Reading a minibinder's interface, swap by swap

The target, a carboxypeptidase regulatory-like domain-containing protein from Planctomycetales: MSDALKATFRALPLLACMLGAAGCDSGPETAPVSGTVTFRGQPLRFGTVMFQHESGGQPAIGAIQSDGSFQLTTPGLGDGVRVGPQLVRITCFEGNDPNNSQSLGSGEPVLGRTLIPMKYSSFGGSGLTAEVKSGGEPQSFEFDLAP

The starting 72-residue minibinder: SMAERKAEFKEELKKVVSGEDAAKFKDMADKFFENGGRMPAKEYMEMLDFALKKFGDNAEFHALFDKFFTAQ

Predicted structure:
Amino acid sequence: MSDALKATFRALPLLACMLGAAGCDSGPETAPVSGTVTFRGQPLRFGTVMFQHESGGQPAIGAIQSDGSFQLTTPGLGDGVRVGPQLVRITCFEGNDPNNSQSLGSGEPVLGRTLIPMKYSSFGGSGLTAEVKSGGEPQSFEFDLAP
Amino acid sequence: SMAERKAEFKEELKKVVSGEDAAKFKDMADKFFENGGRMPAKEYMEMLDFALKKFGDNAEFHALFDKFFTAQ
Repeated sequence: MSDALKATFRALPLLACMLGAAGCDSGPETAPVSGTVTFRGQPLRFGTVMFQHESGGQPAIGAIQSDGSFQLTTPGLGDGVRVGPQLVRITCFEGNDPNNSQSLGSGEPVLGRTLIPMKYSSFGGSGLTAEVKSGGEPQSFEFDLAP
Repeated sequence: SMAERKAEFKEELKKVVSGEDAAKFKDMADKFFENGGRMPAKEYMEMLDFALKKFGDNAEFHALFDKFFTAQ
């Protein structure tokens, strides 16, 4: 009997050192997130929305479009927002309007006054939150800012 | 005039906050008043983040900031 048929056994046993390491490097679960922002009953026509997961980490960010809508991405995680409870920050400045932007003579962008109350620029102080549900379904949030 | 606004801002600021953090915020804000109520975006965001970090729980500071830096 030839040795060829017995060669299949001497393959090294695959070592089960490949236990699930505590950290999956695929990152946390995310979901697509969009929404709208209004101020004084009107769409906020430019500005920036940020979501920060309560545990910290990279915020999700999106630019506010001329109809008040936004879509978020999370740098390093791609499109969407990390699942879980979020603190929300919204900024809107004079000079940030794409139809009336301002710059220094060097081309460096400048900003003027904020167009919404300062508190909305604070993740912890804005009073704005969102719960991003697991399961990967698109979610939409509406923020109506008080004067 | 911005010179009058800057003087008013400095007077009102010292009634609300004090110490090294207040002095730093005042220095960060100089460009806003010196440039006609505008400043470079990077420095503005640094000033705003600093102010929220140091004075974010101070209601009198929020009112002061909104008076001088928020469109009414």

The site centers on a target loop running from E108 to P117, together with F93, strand residue R89 and helical M118 and S121. The binder meets it with its third and fourth helices and adjoining loops. All complexes here are models, and all outcomes are predictions rather than measurements.

Below, residues numbered above 72 are the target's and the rest are the binder's. Each trial changes the parent sequence, meaning the best design so far.

Does the F32E, L48D variant retain less affinity than the parent sequence? Yes, it is predicted to retain far less. F32 only grazes G112 and R113, but L48, in helix 3, rests against F93, M118 and S121. No reliable pose emerges for the variant, plausibly because a charged aspartate is costly on that mostly nonpolar patch.

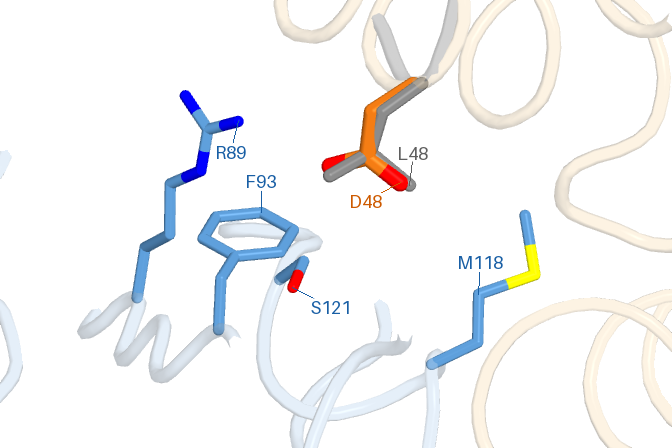
L48D overlaid on the parent's pose near R89, F93, M118 and S121, with the old side chain gray, the new one orange and target residues blue. These views use one predicted model apiece and draw its polar contacts as dashes; the description keeps to bonds found in a majority of the models.

Would A51G with F69V hurt how this binder sticks? Yes, it's predicted to hurt badly. Glycine gives up a faint touch on M118 and may loosen helix 3, while L48 loses S121 and H62 loses M118. V69, in helix 4, keeps the backbone hydrogen bond to T114, so that bond alone is not enough.

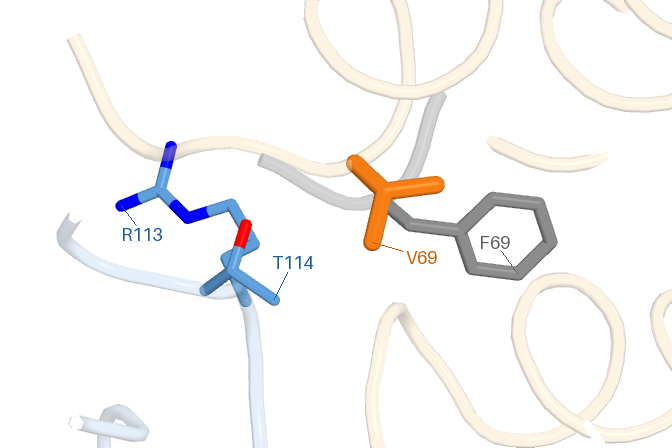
F69V beside target R113 and T114.

Would Y44W with F65Y be a gain or a loss for binding? A predicted gain. In helix 3, tryptophan keeps tyrosine's contacts with F93, L111 and G112, including the hydrogen bond to the G112 backbone, and also reaches T114. Y65 lies against M118 as F65 does. The larger ring at 44 may fill the site better, though neither swap is tested alone. Both enter the parent sequence.

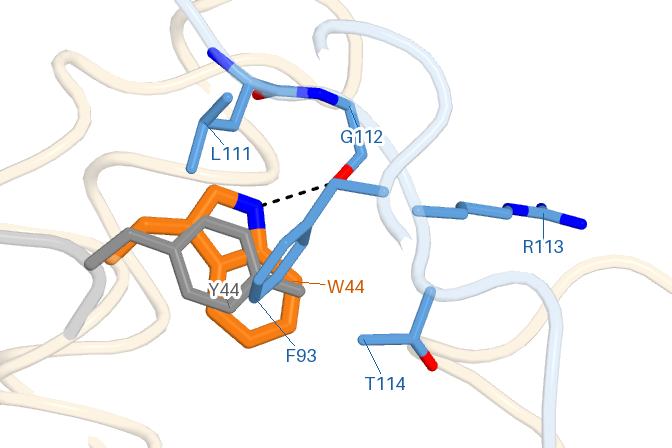
Y44W among target F93, L111, G112, R113 and T114.

Could you tell me whether R38K, L52F and D66N improve affinity? No, predicted affinity drops sharply. Loop residue K38 touches Q102 without arginine's hydrogen bond, F52 adds K119 to leucine's contacts, and N66 keeps its bond to the M118 backbone but leaves P117. A41 loses its hold on E108 and P109, so bulk at 52 may be shifting the binder.

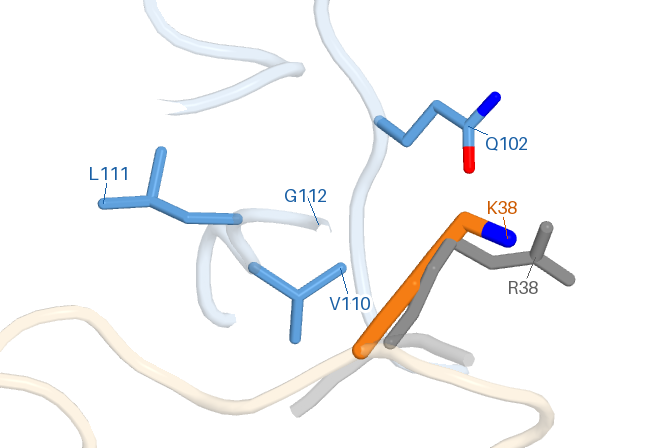
R38K near target Q102, V110, L111 and G112.

R5K with M39S: good idea or bad idea for binding? Bad idea; modelled binding falls steeply. K5 no longer sits near the like-charged R113, which ought to help. But S39 merely brushes V110 and L111, lacking the backbone hydrogen bond M39 makes to L111, and W44 loses F93. Methionine may help hold this loop in shape.

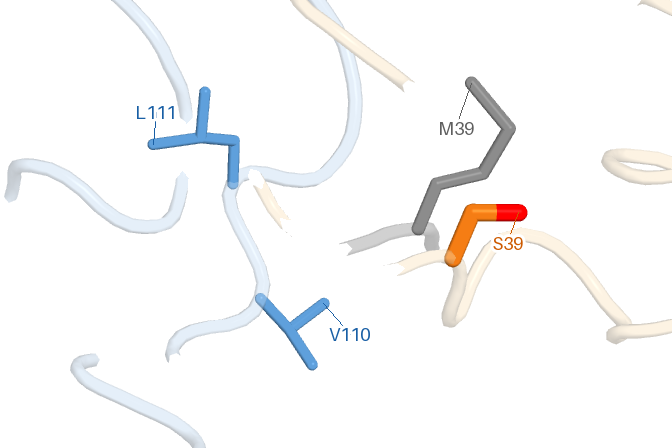
M39S beside target V110 and L111.

If I may ask, does F61T with H62N reduce how well the binder holds on? Yes, the predicted hold is much reduced. In helix 4, F61 covers M118, and H62 meets both M118 and K119. T61 makes no lasting contact and N62 hardly reaches M118, suggesting that short polar side chains leave the methionine poorly covered.

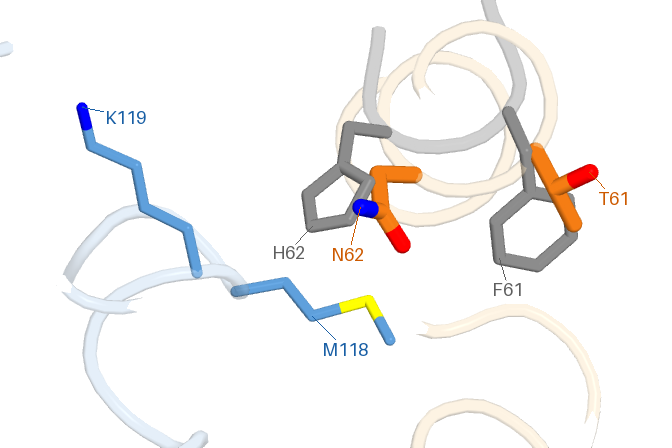
H62N and F61T near target M118 and K119.

Does the R38K, A71P variant retain less affinity? Yes, far less in the prediction, with no dependable pose. In the parent, R38 bonds to Q102 and lies along V110 and L111, while A71, in the tail, touches R113 and pairs backbones with T114. Proline has no amide hydrogen and restricts the chain, which could spoil that pairing.

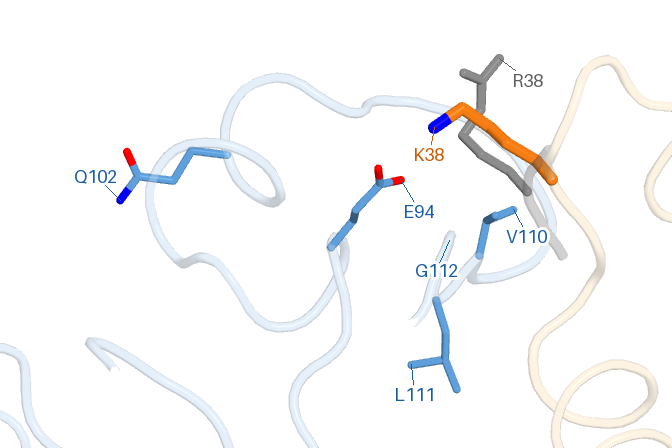
R38K near target E94, Q102, V110, L111 and G112.

Would W44V, Y65E and A71K hurt binding? Yes, they're predicted to hurt severely, and the complex becomes uncertain. Valine is probably too small to span F93, L111, G112 and T114 as W44 does. Glutamate replaces a ring on M118 with a charge, and lysine brings positive charge toward R113. Any of these could contribute.

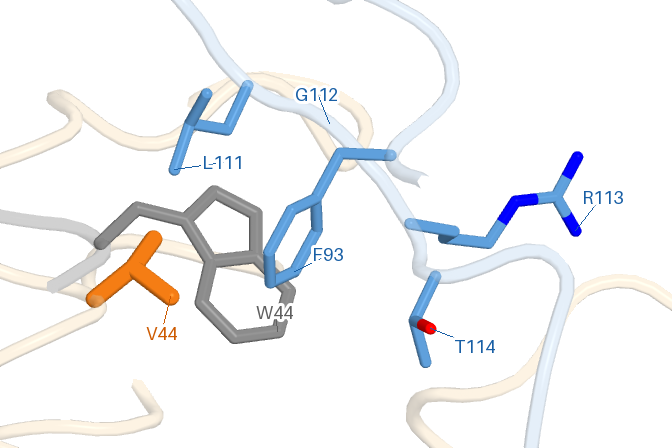
W44V among target F93, L111, G112, R113 and T114.

Would P40V with L48Q be a gain or a loss? A predicted loss. Loop position 40 moves from L104 to E108, and the R38 bond to Q102 disappears. Q48 forms a hydrogen bond to S121 but gives up leucine's packing on M118 and S121. As with aspartate, a polar group seems a poor substitute here.

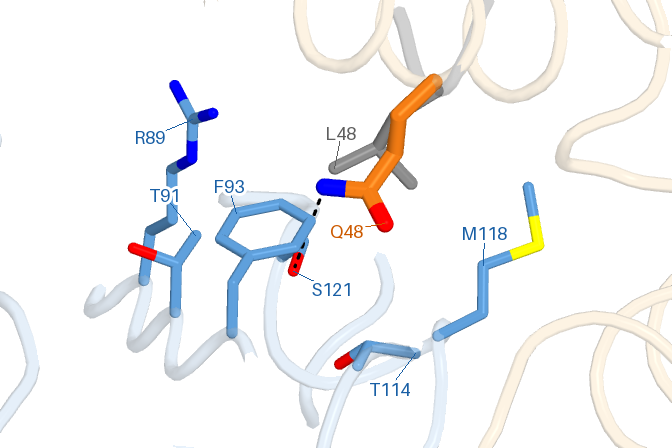
L48Q near target R89, F93, M118 and S121.

Could you say whether G37L, D66S and F68L improve affinity? No, predicted affinity plunges, and no trustworthy pose remains. G37 and F68 only skim the target around R113, whereas D66 touches P117 and bonds to the M118 backbone. Serine may not reach that far, and leucine may distort a loop that relies on glycine's flexibility.

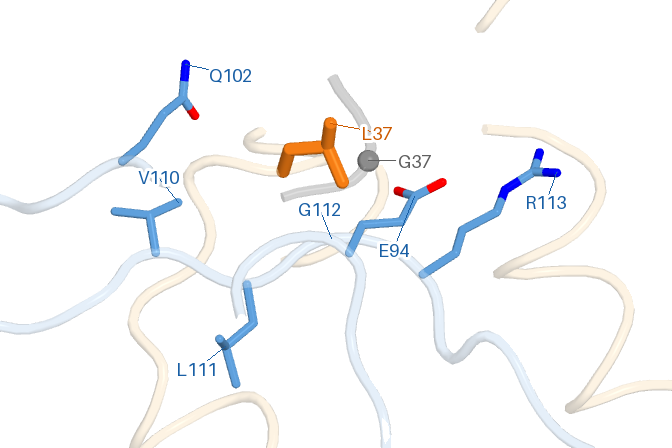
G37L overlaid on the parent's pose near target V110, L111, G112 and R113.

K42Y, F61V and F69T: good idea or bad idea? Bad idea; computed binding drops heavily, with no settled pose. K42 and F69 bond through their backbones to E108 and T114, so their contacts explain little. Valine probably covers M118 less well than F61, and both valine and threonine, branched near the backbone, may weaken helix 4.

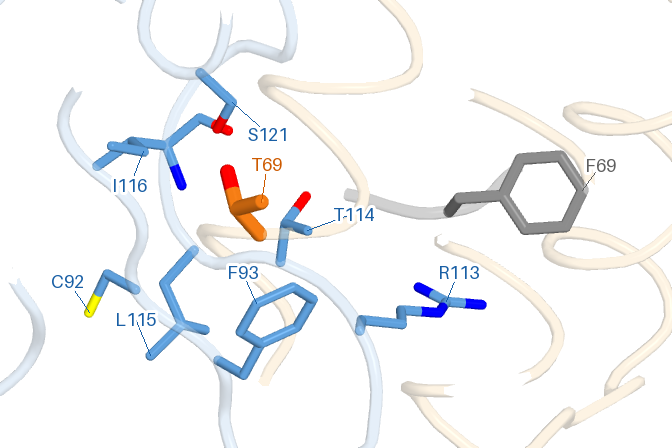
F69T overlaid on the parent's pose near target F93, R113, T114 and L115.

Does F61Y with F69S reduce how well the binder holds on? Yes, the modelled hold is greatly reduced, and placement is uncertain. Tyrosine adds just a hydroxyl to the ring that meets M118, while serine removes the ring at 69 entirely. That ring may support the backbone that bonds to T114, although the hydroxyl could also be at fault.

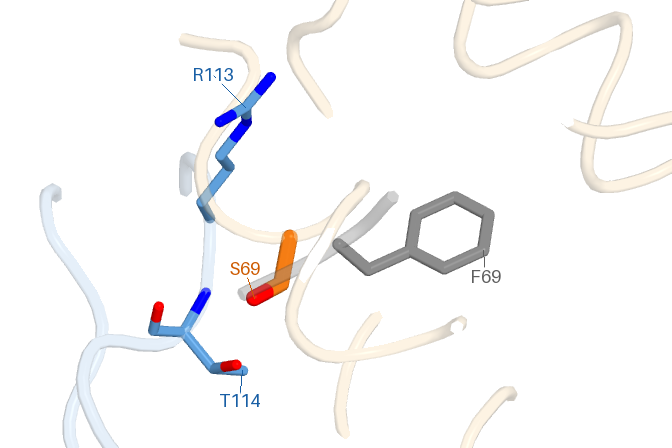
F69S overlaid on the parent's pose beside target R113 and T114.

Does the R5I, F69M, T70V variant retain less affinity? Yes, it is expected to retain much less, and it finds no convincing pose. Isoleucine removes a charge near R113, but valine lacks the hydroxyl with which T70 can bond to T114. Methionine keeps 69 nonpolar, yet may not brace that stretch as a rigid ring does.

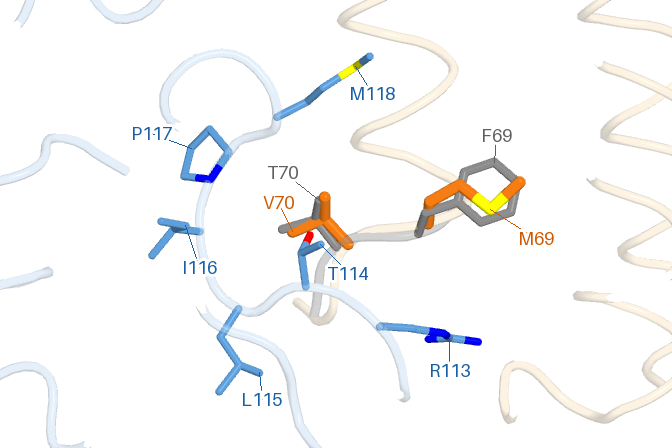
T70V and F69M along target R113 to M118.

Would R38K, H62K and Y65H hurt how the binder sticks? No, they're predicted to help. K38 keeps V110 but leaves Q102 and L111. K62 and H65 both still lie against M118, with K62 no longer touching K119. These mostly reduced contacts don't explain the gain. R38K, present in two losing trials, is evidently tolerable in this company. All three swaps join the parent sequence.

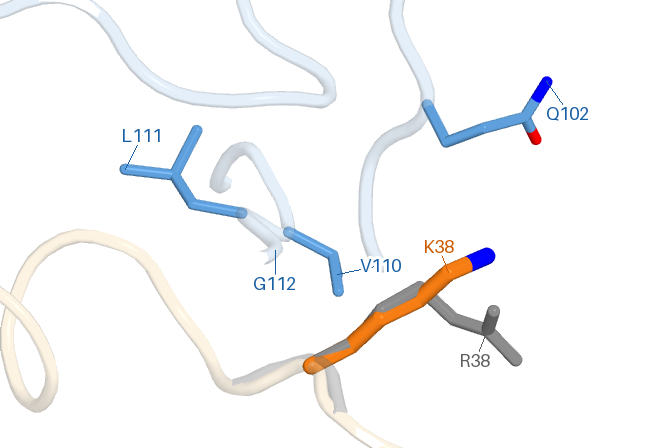
R38K beside target Q102, V110, L111 and G112.

Would W44P with A71V be a gain or a loss? A large predicted loss, with no clear pose. Proline removes the ring that meets F93, L111 and T114, along with its bond to G112, and may kink helix 3. Valine could also crowd the tail where A71 lies against R113.

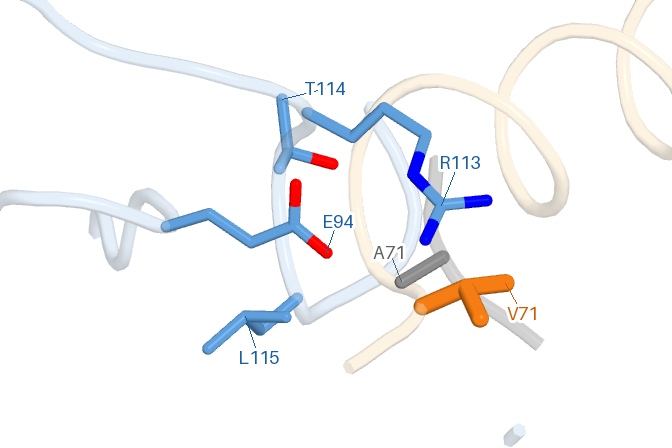
A71V overlaid on the parent's pose near target E94, R113, T114 and L115.

Could you tell me whether L52S and F61L improve affinity? No, predicted affinity falls a long way, and the pose is unresolved. L52 rests on M118, S121 and S122, with F61 also on M118. Shrinking both probably opens the nonpolar shell around that methionine.

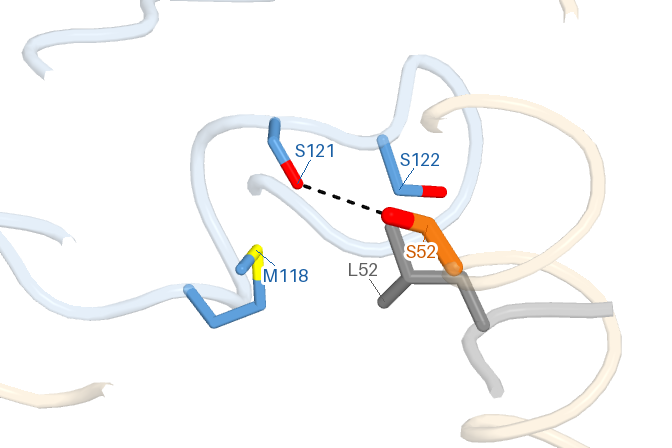
L52S near target M118, S121 and S122.

K42P with F69A: good idea or bad idea? Bad idea; modelled binding drops drastically, leaving no credible pose. Proline may disrupt the backbone bond from position 42 to E108. Alanine again removes the ring at 69, whose replacement always accompanies a loss, though never as the only swap.

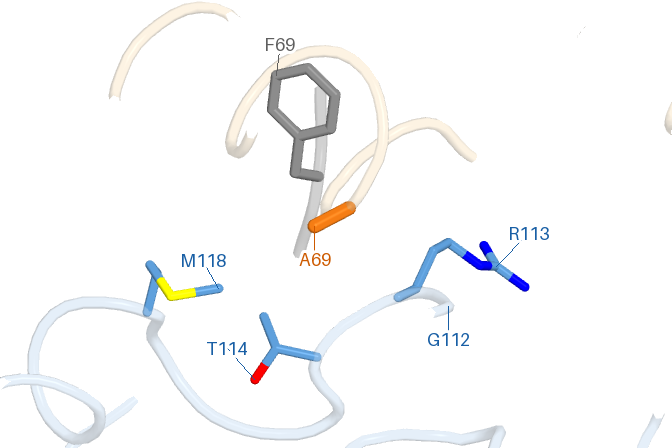
F69A near target G112, R113, T114 and M118.

The best design overall carries R38K, Y44W, H62K and a histidine in place of F65. It is predicted to bind far better than the start, with a confidently modelled interface.

Its sequence: SMAERKAEFKEELKKVVSGEDAAKFKDMADKFFENGGKMPAKEWMEMLDFALKKFGDNAEFKALHDKFFTAQ

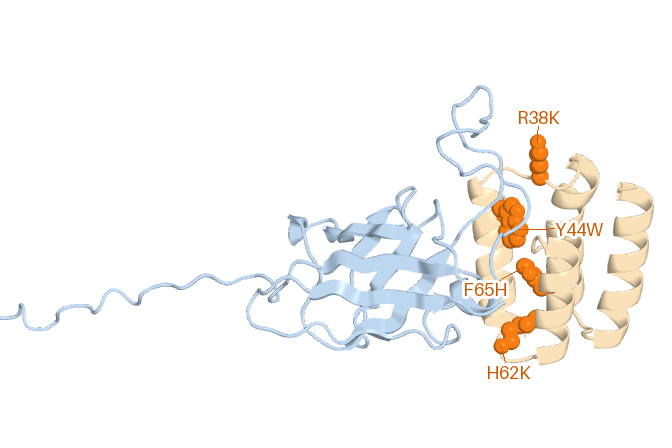
The final complex, target pale blue and binder pale orange, with side chains that differ from the start as orange spheres.

For this target, the predictions favor a large aromatic at binder position 44, spanning F93, L111 and T114 and bonding to the G112 backbone. They favor enclosing M118 with leucines at 48 and 52, phenylalanine at 61, a ring at 65 and a side chain with reach, such as lysine, at 62.

Hydrogen bonds carry much of the rest: the M39, A41 and K42 backbones to the target's E108 to L111 stretch, D66 to the M118 backbone, and F69, T70 and a small A71 to T114. The D49 salt bridge to R89 persists but is untested. The predictions disfavor polar residues at 48, shrinking 44, 52 or 61, replacing F69, and new prolines at 42, 44 or 71. Since every trial combines swaps, each single-position preference remains an inference.